# A minibinder against a Lachnospiraceae hydrolase

The target was L-2-amino-thiazoline-4-carboxylic acid hydrolase from Lachnospiraceae: MSEERMGNERETQINRNAIGHRAAWMGLIYEEAVKAGMDIEDVMRKAIAKRGEKDGEKFRARCEDTSDLSSFREVFLDDLGMSTFDMEVDECTADDLKIQFHYCPLLAAWKDLGMDDGQCAKLCDIAMDGDRNIASAMGLKFDLNGAIAEGCATCRLHFHK

The starting binder had 63 residues: SSPAAREAAREAFYDLLEELVANGTGPADAQAALTQFLEDNPALGDDEAEVRDTPDKIFNGPF

Modelled complex:
Amino acid sequence: MSEERMGNERETQINRNAIGHRAAWMGLIYEEAVKAGMDIEDVMRKAIAKRGEKDGEKFRARCEDTSDLSSFREVFLDDLGMSTFDMEVDECTADDLKIQFHYCPLLAAWKDLGMDDGQCAKLCDIAMDGDRNIASAMGLKFDLNGAIAEGCATCRLHFHK
Amino acid sequence: SSPAAREAAREAFYDLLEELVANGTGPADAQAALTQFLEDNPALGDDEAEVRDTPDKIFNGPF
Repeated sequence: MSEERMGNERETQINRNAIGHRAAWMGLIYEEAVKAGMDIEDVMRKAIAKRGEKDGEKFRARCEDTSDLSSFREVFLDDLGMSTFDMEVDECTADDLKIQFHYCPLLAAWKDLGMDDGQCAKLCDIAMDGDRNIASAMGLKFDLNGAIAEGCATCRLHFHK
Repeated sequence: SSPAAREAAREAFYDLLEELVANGTGPADAQAALTQFLEDNPALGDDEAEVRDTPDKIFNGPF
């Protein structure tokens, strides 16, 4: 049972379904490429990186103070995103933003497709190139310190200077 | 607008949004449908800003 945090439960489920739809396309493309003996990972990472760069540029343009990660948090994390991934912010200072995701709708979609643990872990890491490139566009470093797809209880994201 | 009318308009908004997501509607068609919805539902009042912003978060969000 999901916890009621800040958001509209209906809106959260709609967004989870939308994310799951996109993730399913990503997973099916990857799965069919593997079946065909194609190594598609580099192409997928380039595509995801392009999206992440565009998103990061939008966030950077909206930040009141790009040298302060509390400003980044306000543009990067909205109530819908936080409820969708069941996020918990562990630290937010001028220098560090640490977030835990307690739920991943992308992983849920890949599991529904019947993808194995290794493929799910790979797809999760590829998808994080989005966050890595958001960080790069903001002039930040990014660490993924654990992921649900890898067997951890949460995904642990750390944006920092 | 009355609280009841605003709530009914919000329910209709989420019904439309669910349909657009379920159908895999592309961004341009989704935006057109949502623009028409706003014109048809002045009872939203102060909620109009949320109705304008939520589709972008869902269809164009970083996740």

The site was largely helical, mixing charged target residues such as Arg10, Glu11 and Arg51 with hydrophobic ones such as Ile14 and Ile19. All structures and binding outcomes here are computed predictions, with no measurements behind them.

Each trial mutated the baseline, the best binder up to that point. The starting baseline could not be placed reliably on the target, so its residues had no assignable contacts.

## The first and third helices

Trial 1 put threonine in place of Asp15 and tyrosine in place of Glu18 in the first helix, and aspartate in place of Lys57 in the third. In prediction, these mutations seemed to hurt binding. They removed two acids and reversed a charge, but no dependable pose showed which mattered.

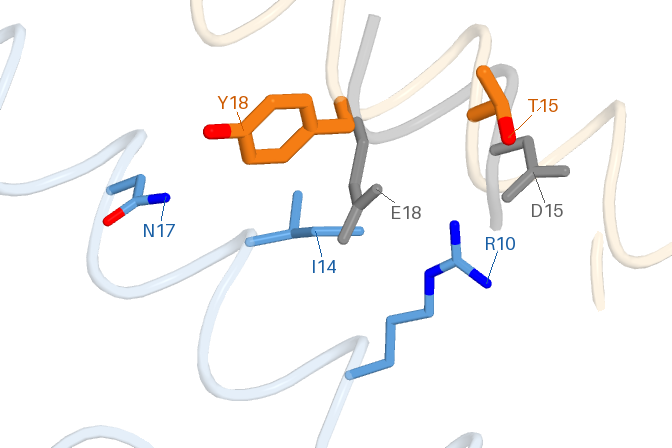
Tyrosine for Glu18 and threonine for Asp15 with target Arg10, Ile14 and Asn17; old side chains are gray, new ones orange and target residues blue. Here and below, any dashes link polar atoms that lie close in one sampled model; the discussion ignores those that don't recur across predictions.

Trial 2 modeled methionine in place of Glu18 and leucine in place of Ile58, in the third helix. The pair appeared to impair predicted binding. Placement stayed uncertain, leaving the loss unexplained.

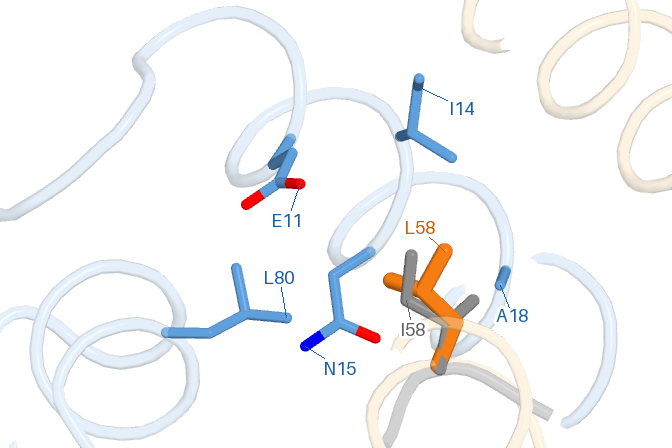
Leucine for Ile58 with target Ile14, Asn15 and Ala18.

Trial 3 put tryptophan in place of Leu17, in the first helix, and threonine in place of Glu50, in the third. The variant showed reduced predicted binding. Tryptophan needs much more room than leucine, though there was no trustworthy complex in which to check its fit.

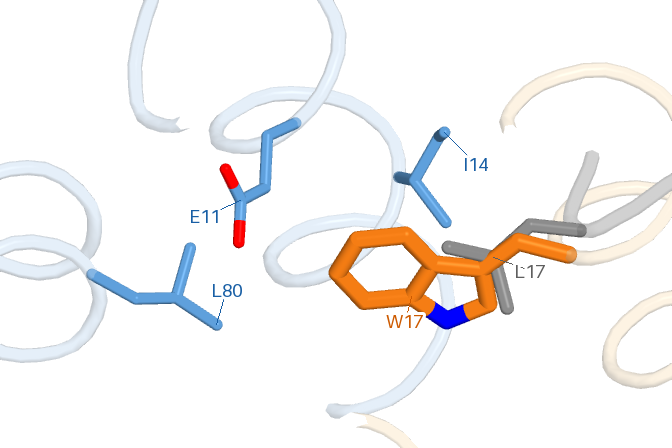
Tryptophan for Leu17 with target Glu11, Ile14 and Leu80.

Trial 4 combined glutamine in place of Tyr14 and leucine in place of Glu18, both in the first helix, with alanine in place of Gly61 in the C-terminal tail. Predicted recognition was poorer than in the baseline. An aromatic ring, a charge and some flexibility were lost together, and the pose remained unresolved.

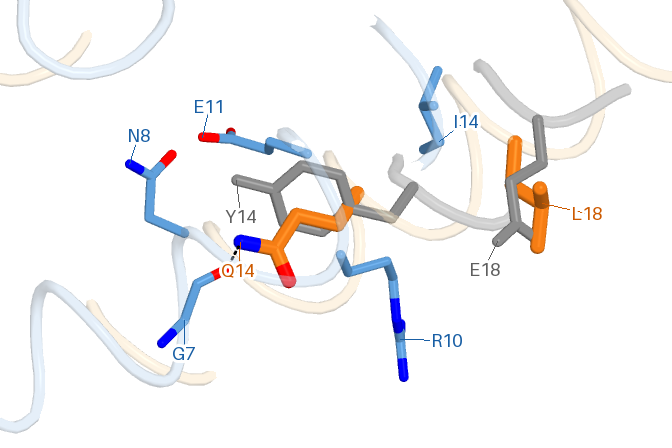
Glutamine for Tyr14 and leucine for Glu18 with target Arg10, Glu11 and Ile14.

Trial 5 paired tyrosine in place of Glu18 with asparagine in place of Gly24, in the loop after the first helix. This rendered the binder about as potent as before in prediction, still without a settled pose. Tyr18 therefore did not always bring a loss like that of trial 1.

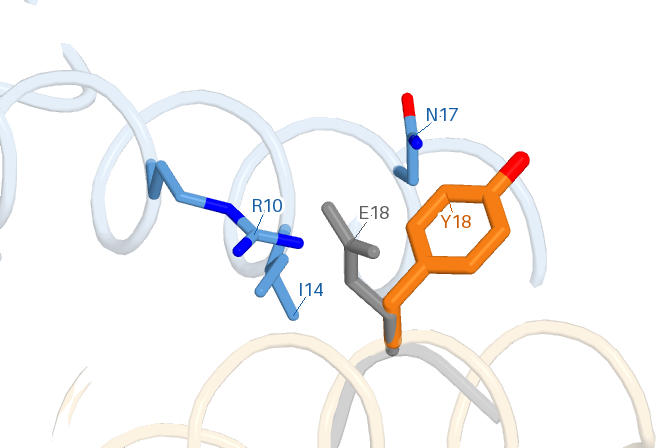
Tyrosine for Glu18 with target Arg10, Ile14 and Asn17.

Trial 6 put arginine in place of Leu17 and alanine in place of Val21, both in the first helix. Once these mutations were made, the predicted interaction was undermined. The loss of hydrophobic surface may have mattered, but no reliable contacts supported that inference.

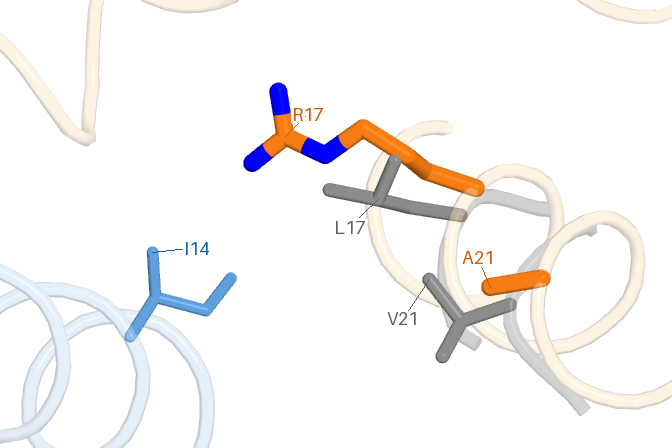
Alanine for Val21 and arginine for Leu17 with target Ile14, the old binder superimposed on the new pose.

Trial 7 put glutamate in place of Asp15 and leucine in place of Lys57. The pair seemed roughly neutral for predicted binding. Keeping one acid while removing a positive charge left the binder's position in doubt.

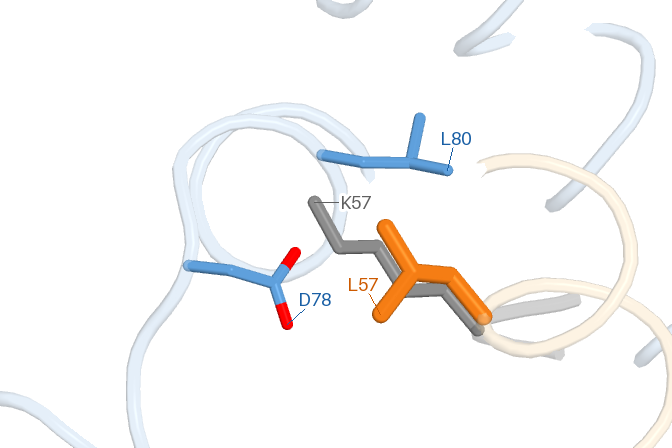
Leucine for Lys57 with target Asp78 and Leu80.

## The tail and the third helix

Trial 8 modeled alanine in place of Gly61 and leucine in place of the terminal Phe63. Predicted binding appeared essentially unaffected, and no firm pose emerged. With the binder unplaced, this said little about what a docked tail would need.

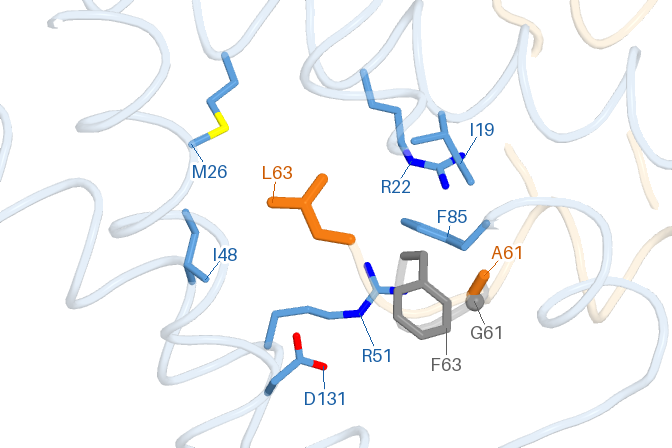
Leucine for Phe63 and alanine for Gly61 with target Ile19, Arg22, Arg51 and Phe85.

Trial 9 put arginine in place of Glu7, in the first helix, and leucine in place of Thr54, in the third. Neither old residue had a known partner. The variant showed greatly improved predicted binding and became the baseline, carrying both mutations forward.

The binder now had a defined pose. Leu54 lay against target Glu11, while Arg7 made no persistent contact. Leucine favors helices more than threonine and can cover the hydrocarbon part of a glutamate side chain. Either property could have helped, as could the charge reversal at position 7.

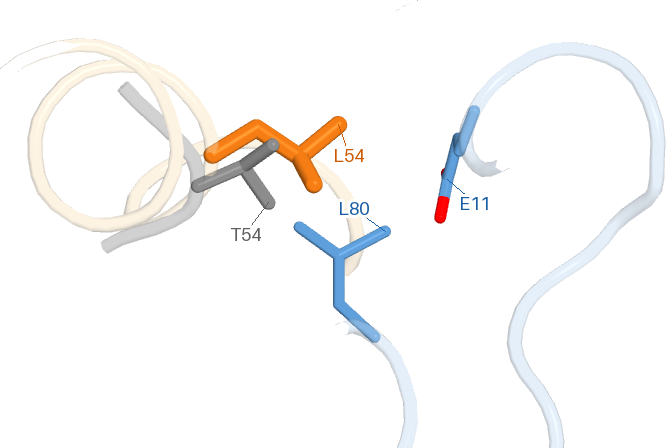
Leucine for Thr54 with target Glu11 and Leu80.

Trial 10 put valine in place of Glu19, a first-helix residue with no steady partner, and aspartate in place of Asn60, whose backbone hydrogen-bonded to target Arg51 from the third helix. Predicted recognition was about equal to the baseline's, and neither mutation was kept. Val19 also had no partner. Asp60 retained the hydrogen bond and added salt bridges to target Arg51 and Lys58. Exposed charge pairs compete with water, which may explain the lack of gain.

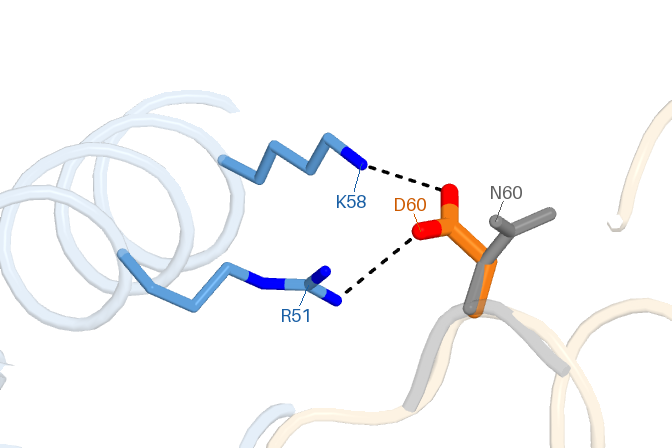
Aspartate for Asn60 with target Arg51 and Lys58.

## The face of the first helix

Trial 11 put phenylalanine in place of Tyr14 and glutamine in place of Phe59, in the third helix. Tyr14 had rested on target Arg10, Glu11 and Ile14 and hydrogen-bonded to that glutamate; Phe59 only grazed target Arg22. The pair rendered the binder far less potent in prediction.

Phe14 kept the packing and reached target Gly7 but lost the hydrogen bond, while Gln59 still grazed the arginine. Binder Arg10 lost its salt bridge to target Glu11, and binder Lys57 and Phe63 left target Leu80 and Ile19, respectively. The missing hydroxyl may have loosened the interface, or Phe59 may have been supporting the binder's fold.

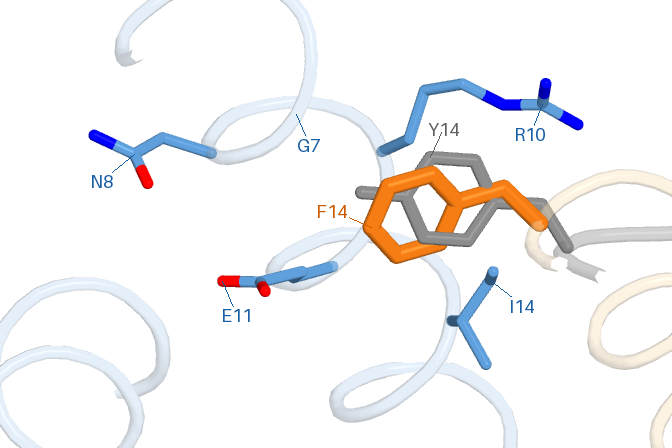
Phenylalanine for Tyr14 with target Gly7, Arg10, Glu11 and Ile14.

Trial 12 put tryptophan in place of Val21, leucine in place of Ala22 and valine in place of Gly24. Val21 had nestled against target Asn17 and Ala18, and the other two brushed target His21. With these mutations, the predicted interaction was severely undermined and the pose was lost. All three added bulk, so crowding was a plausible cause.

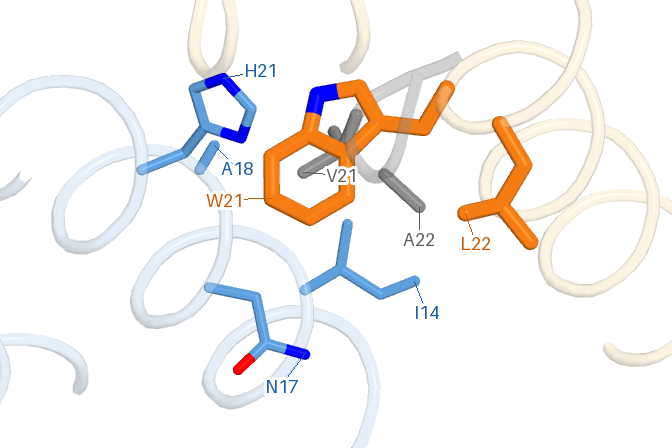
Tryptophan for Val21 and leucine for Ala22 with target Asn17, Ala18 and His21.

Trial 13 put lysine in place of Ala8, a first-helix residue without a lasting contact, and aspartate in place of Asn60, the backbone partner of target Arg51. The pair seemed about neutral for predicted binding and was dropped. Lys8 found no partner, and Asp60 again bridged to target Arg51 and Lys58 without evident benefit.

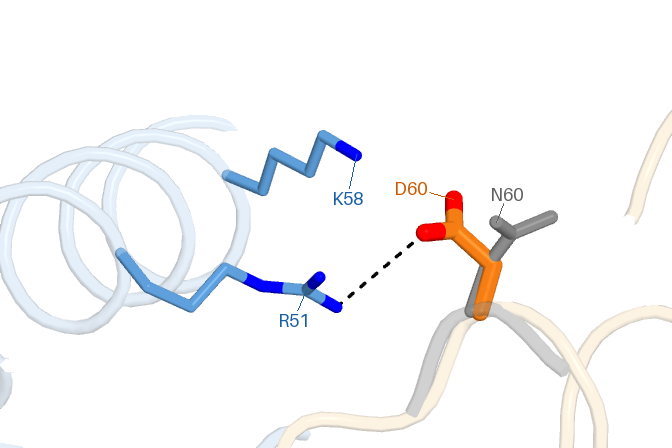
Aspartate for Asn60 with target Arg51 and Lys58.

## The contacts around target Glu11 and Arg51

Trial 14 modeled valine in place of loop residue Thr25, lysine in place of second-helix Glu39 and threonine in place of Leu54. Only Leu54 had a steady partner, target Glu11. Predicted binding appeared greatly impaired, and the binder could no longer be placed. Because Arg7 remained, this suggested a role for Leu54, although the other two mutations could have contributed.

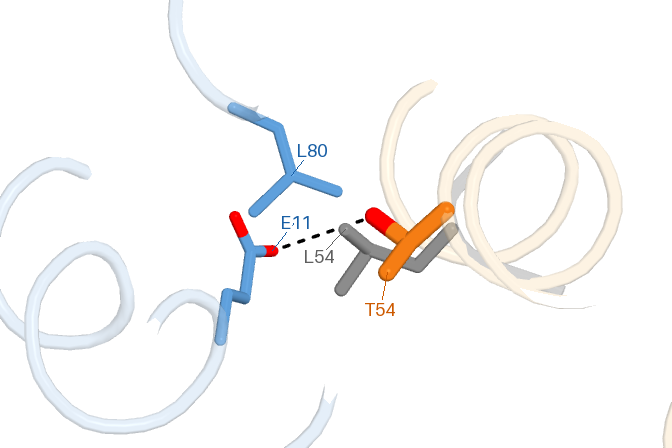
Threonine for Leu54 with target Glu11 and Leu80.

Trial 15 put serine in place of Arg10, tyrosine in place of Glu11 and isoleucine in place of Val21, all in the binder's first helix. Binder Arg10 had formed a salt bridge with target Glu11, and binder Glu11 with target Arg10; Val21 touched target Asn17 and Ala18. The variant showed sharply reduced predicted binding and no reliable pose. The reciprocal charges may have held the helices in register, though the larger Ile21 could also have interfered.

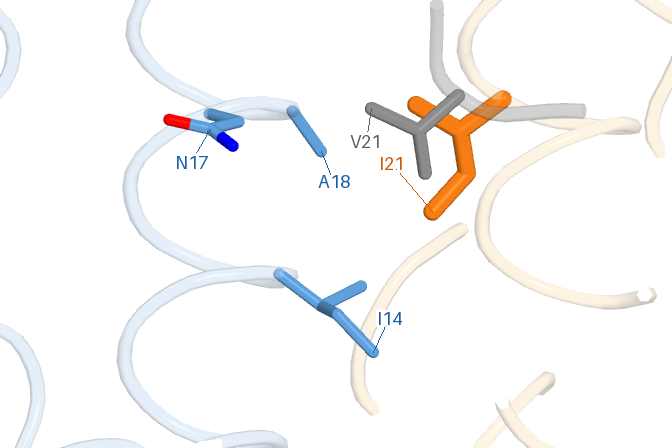
Isoleucine for Val21 with target Ile14, Asn17 and Ala18.

Trial 16 put phenylalanine in place of Leu54, which touched target Glu11, and valine in place of Lys57, which lay against target Asp78 and Leu80. Predicted recognition was far poorer than in the baseline, and the pose became uncertain. A rigid ring may have fitted badly at 54, and valine lacked lysine's reach and charge.

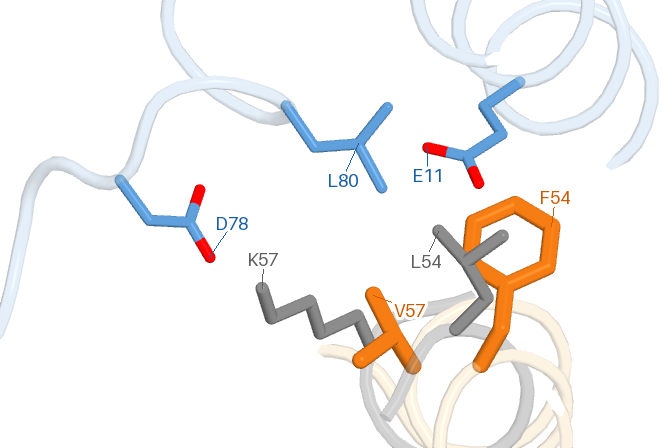
Phenylalanine for Leu54 and valine for Lys57 with target Glu11, Asp78 and Leu80.

Trial 17 put leucine in place of Val51, valine in place of Pro55 and aspartate in place of Asn60, all in the third helix. Val51 had skimmed target Glu11, Pro55 had no steady contact, and Asn60's backbone bonded to target Arg51. The mutations rendered the binder far more potent in prediction, and all three entered the baseline.

Leu51 and Val55 had no stable target contacts, while Asp60 kept the backbone bond and bridged to target Arg51 and Lys58. Binder Lys57 traded its contact with target Leu80 for a salt bridge to target Asp78, and binder Ile58 gained packing on target Ile14. Since Asp60 had brought no clear gain in two other combinations, the improvement may have depended on positions 51 and 55. Leucine suits helices, and replacing proline restores a backbone hydrogen-bond donor, so the helix may have seated better.

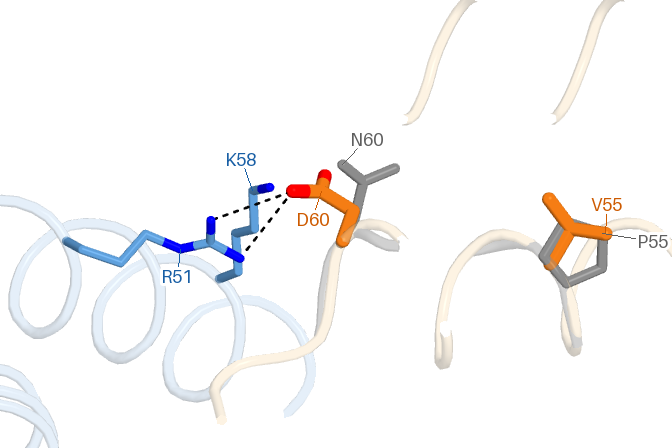
Aspartate for Asn60 and valine for Pro55 with target Arg51 and Lys58.

## What the target wants from a binder

The best design came from trial 17, with a confidently modeled interface and far better predicted binding than the start: SSPAARRAAREAFYDLLEELVANGTGPADAQAALTQFLEDNPALGDDEAELRDLVDKIFDGPF

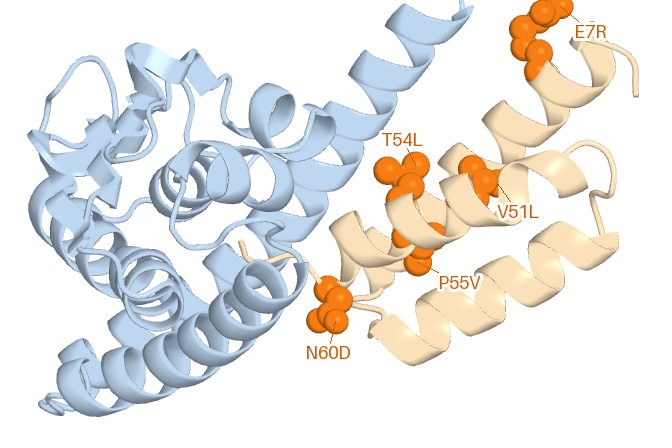
The final complex, with the target pale blue, the binder pale orange and side chains that differ from the start as orange spheres.

On the first helix, the predictions favored complementary charges beside hydrophobic packing. In the final model, binder Arg7 and Arg10 paired with target Glu3 and Glu11, and binder Glu11, Asp15 and Glu18 with target Arg10. Binder Tyr14 offered both a ring and a hydroxyl, Leu17 covered target Ile14, and compact Val21 fitted against target Asn17 and Ala18.

On the third helix, they favored leucine at 54, a long positive side chain at 57 for target Asp78, and isoleucine at 58 for target Ile14 and Asn15. Leu51 and Val55 accompanied an acid at 60 facing target Arg51 and Lys58. In the tail, Pro62 rested on target Asp55 and Phe59, and Phe63 on target Ile19, Phe85 and Asp131, while backbone hydrogen bonds engaged target Arg22 and Arg51.

The predictions disfavored variants that added bulk around positions 21 to 24, removed the charges at 10 and 11, replaced Tyr14, or put threonine or phenylalanine at 54. Because every trial combined mutations, these preferences remained inferences from groups of changes.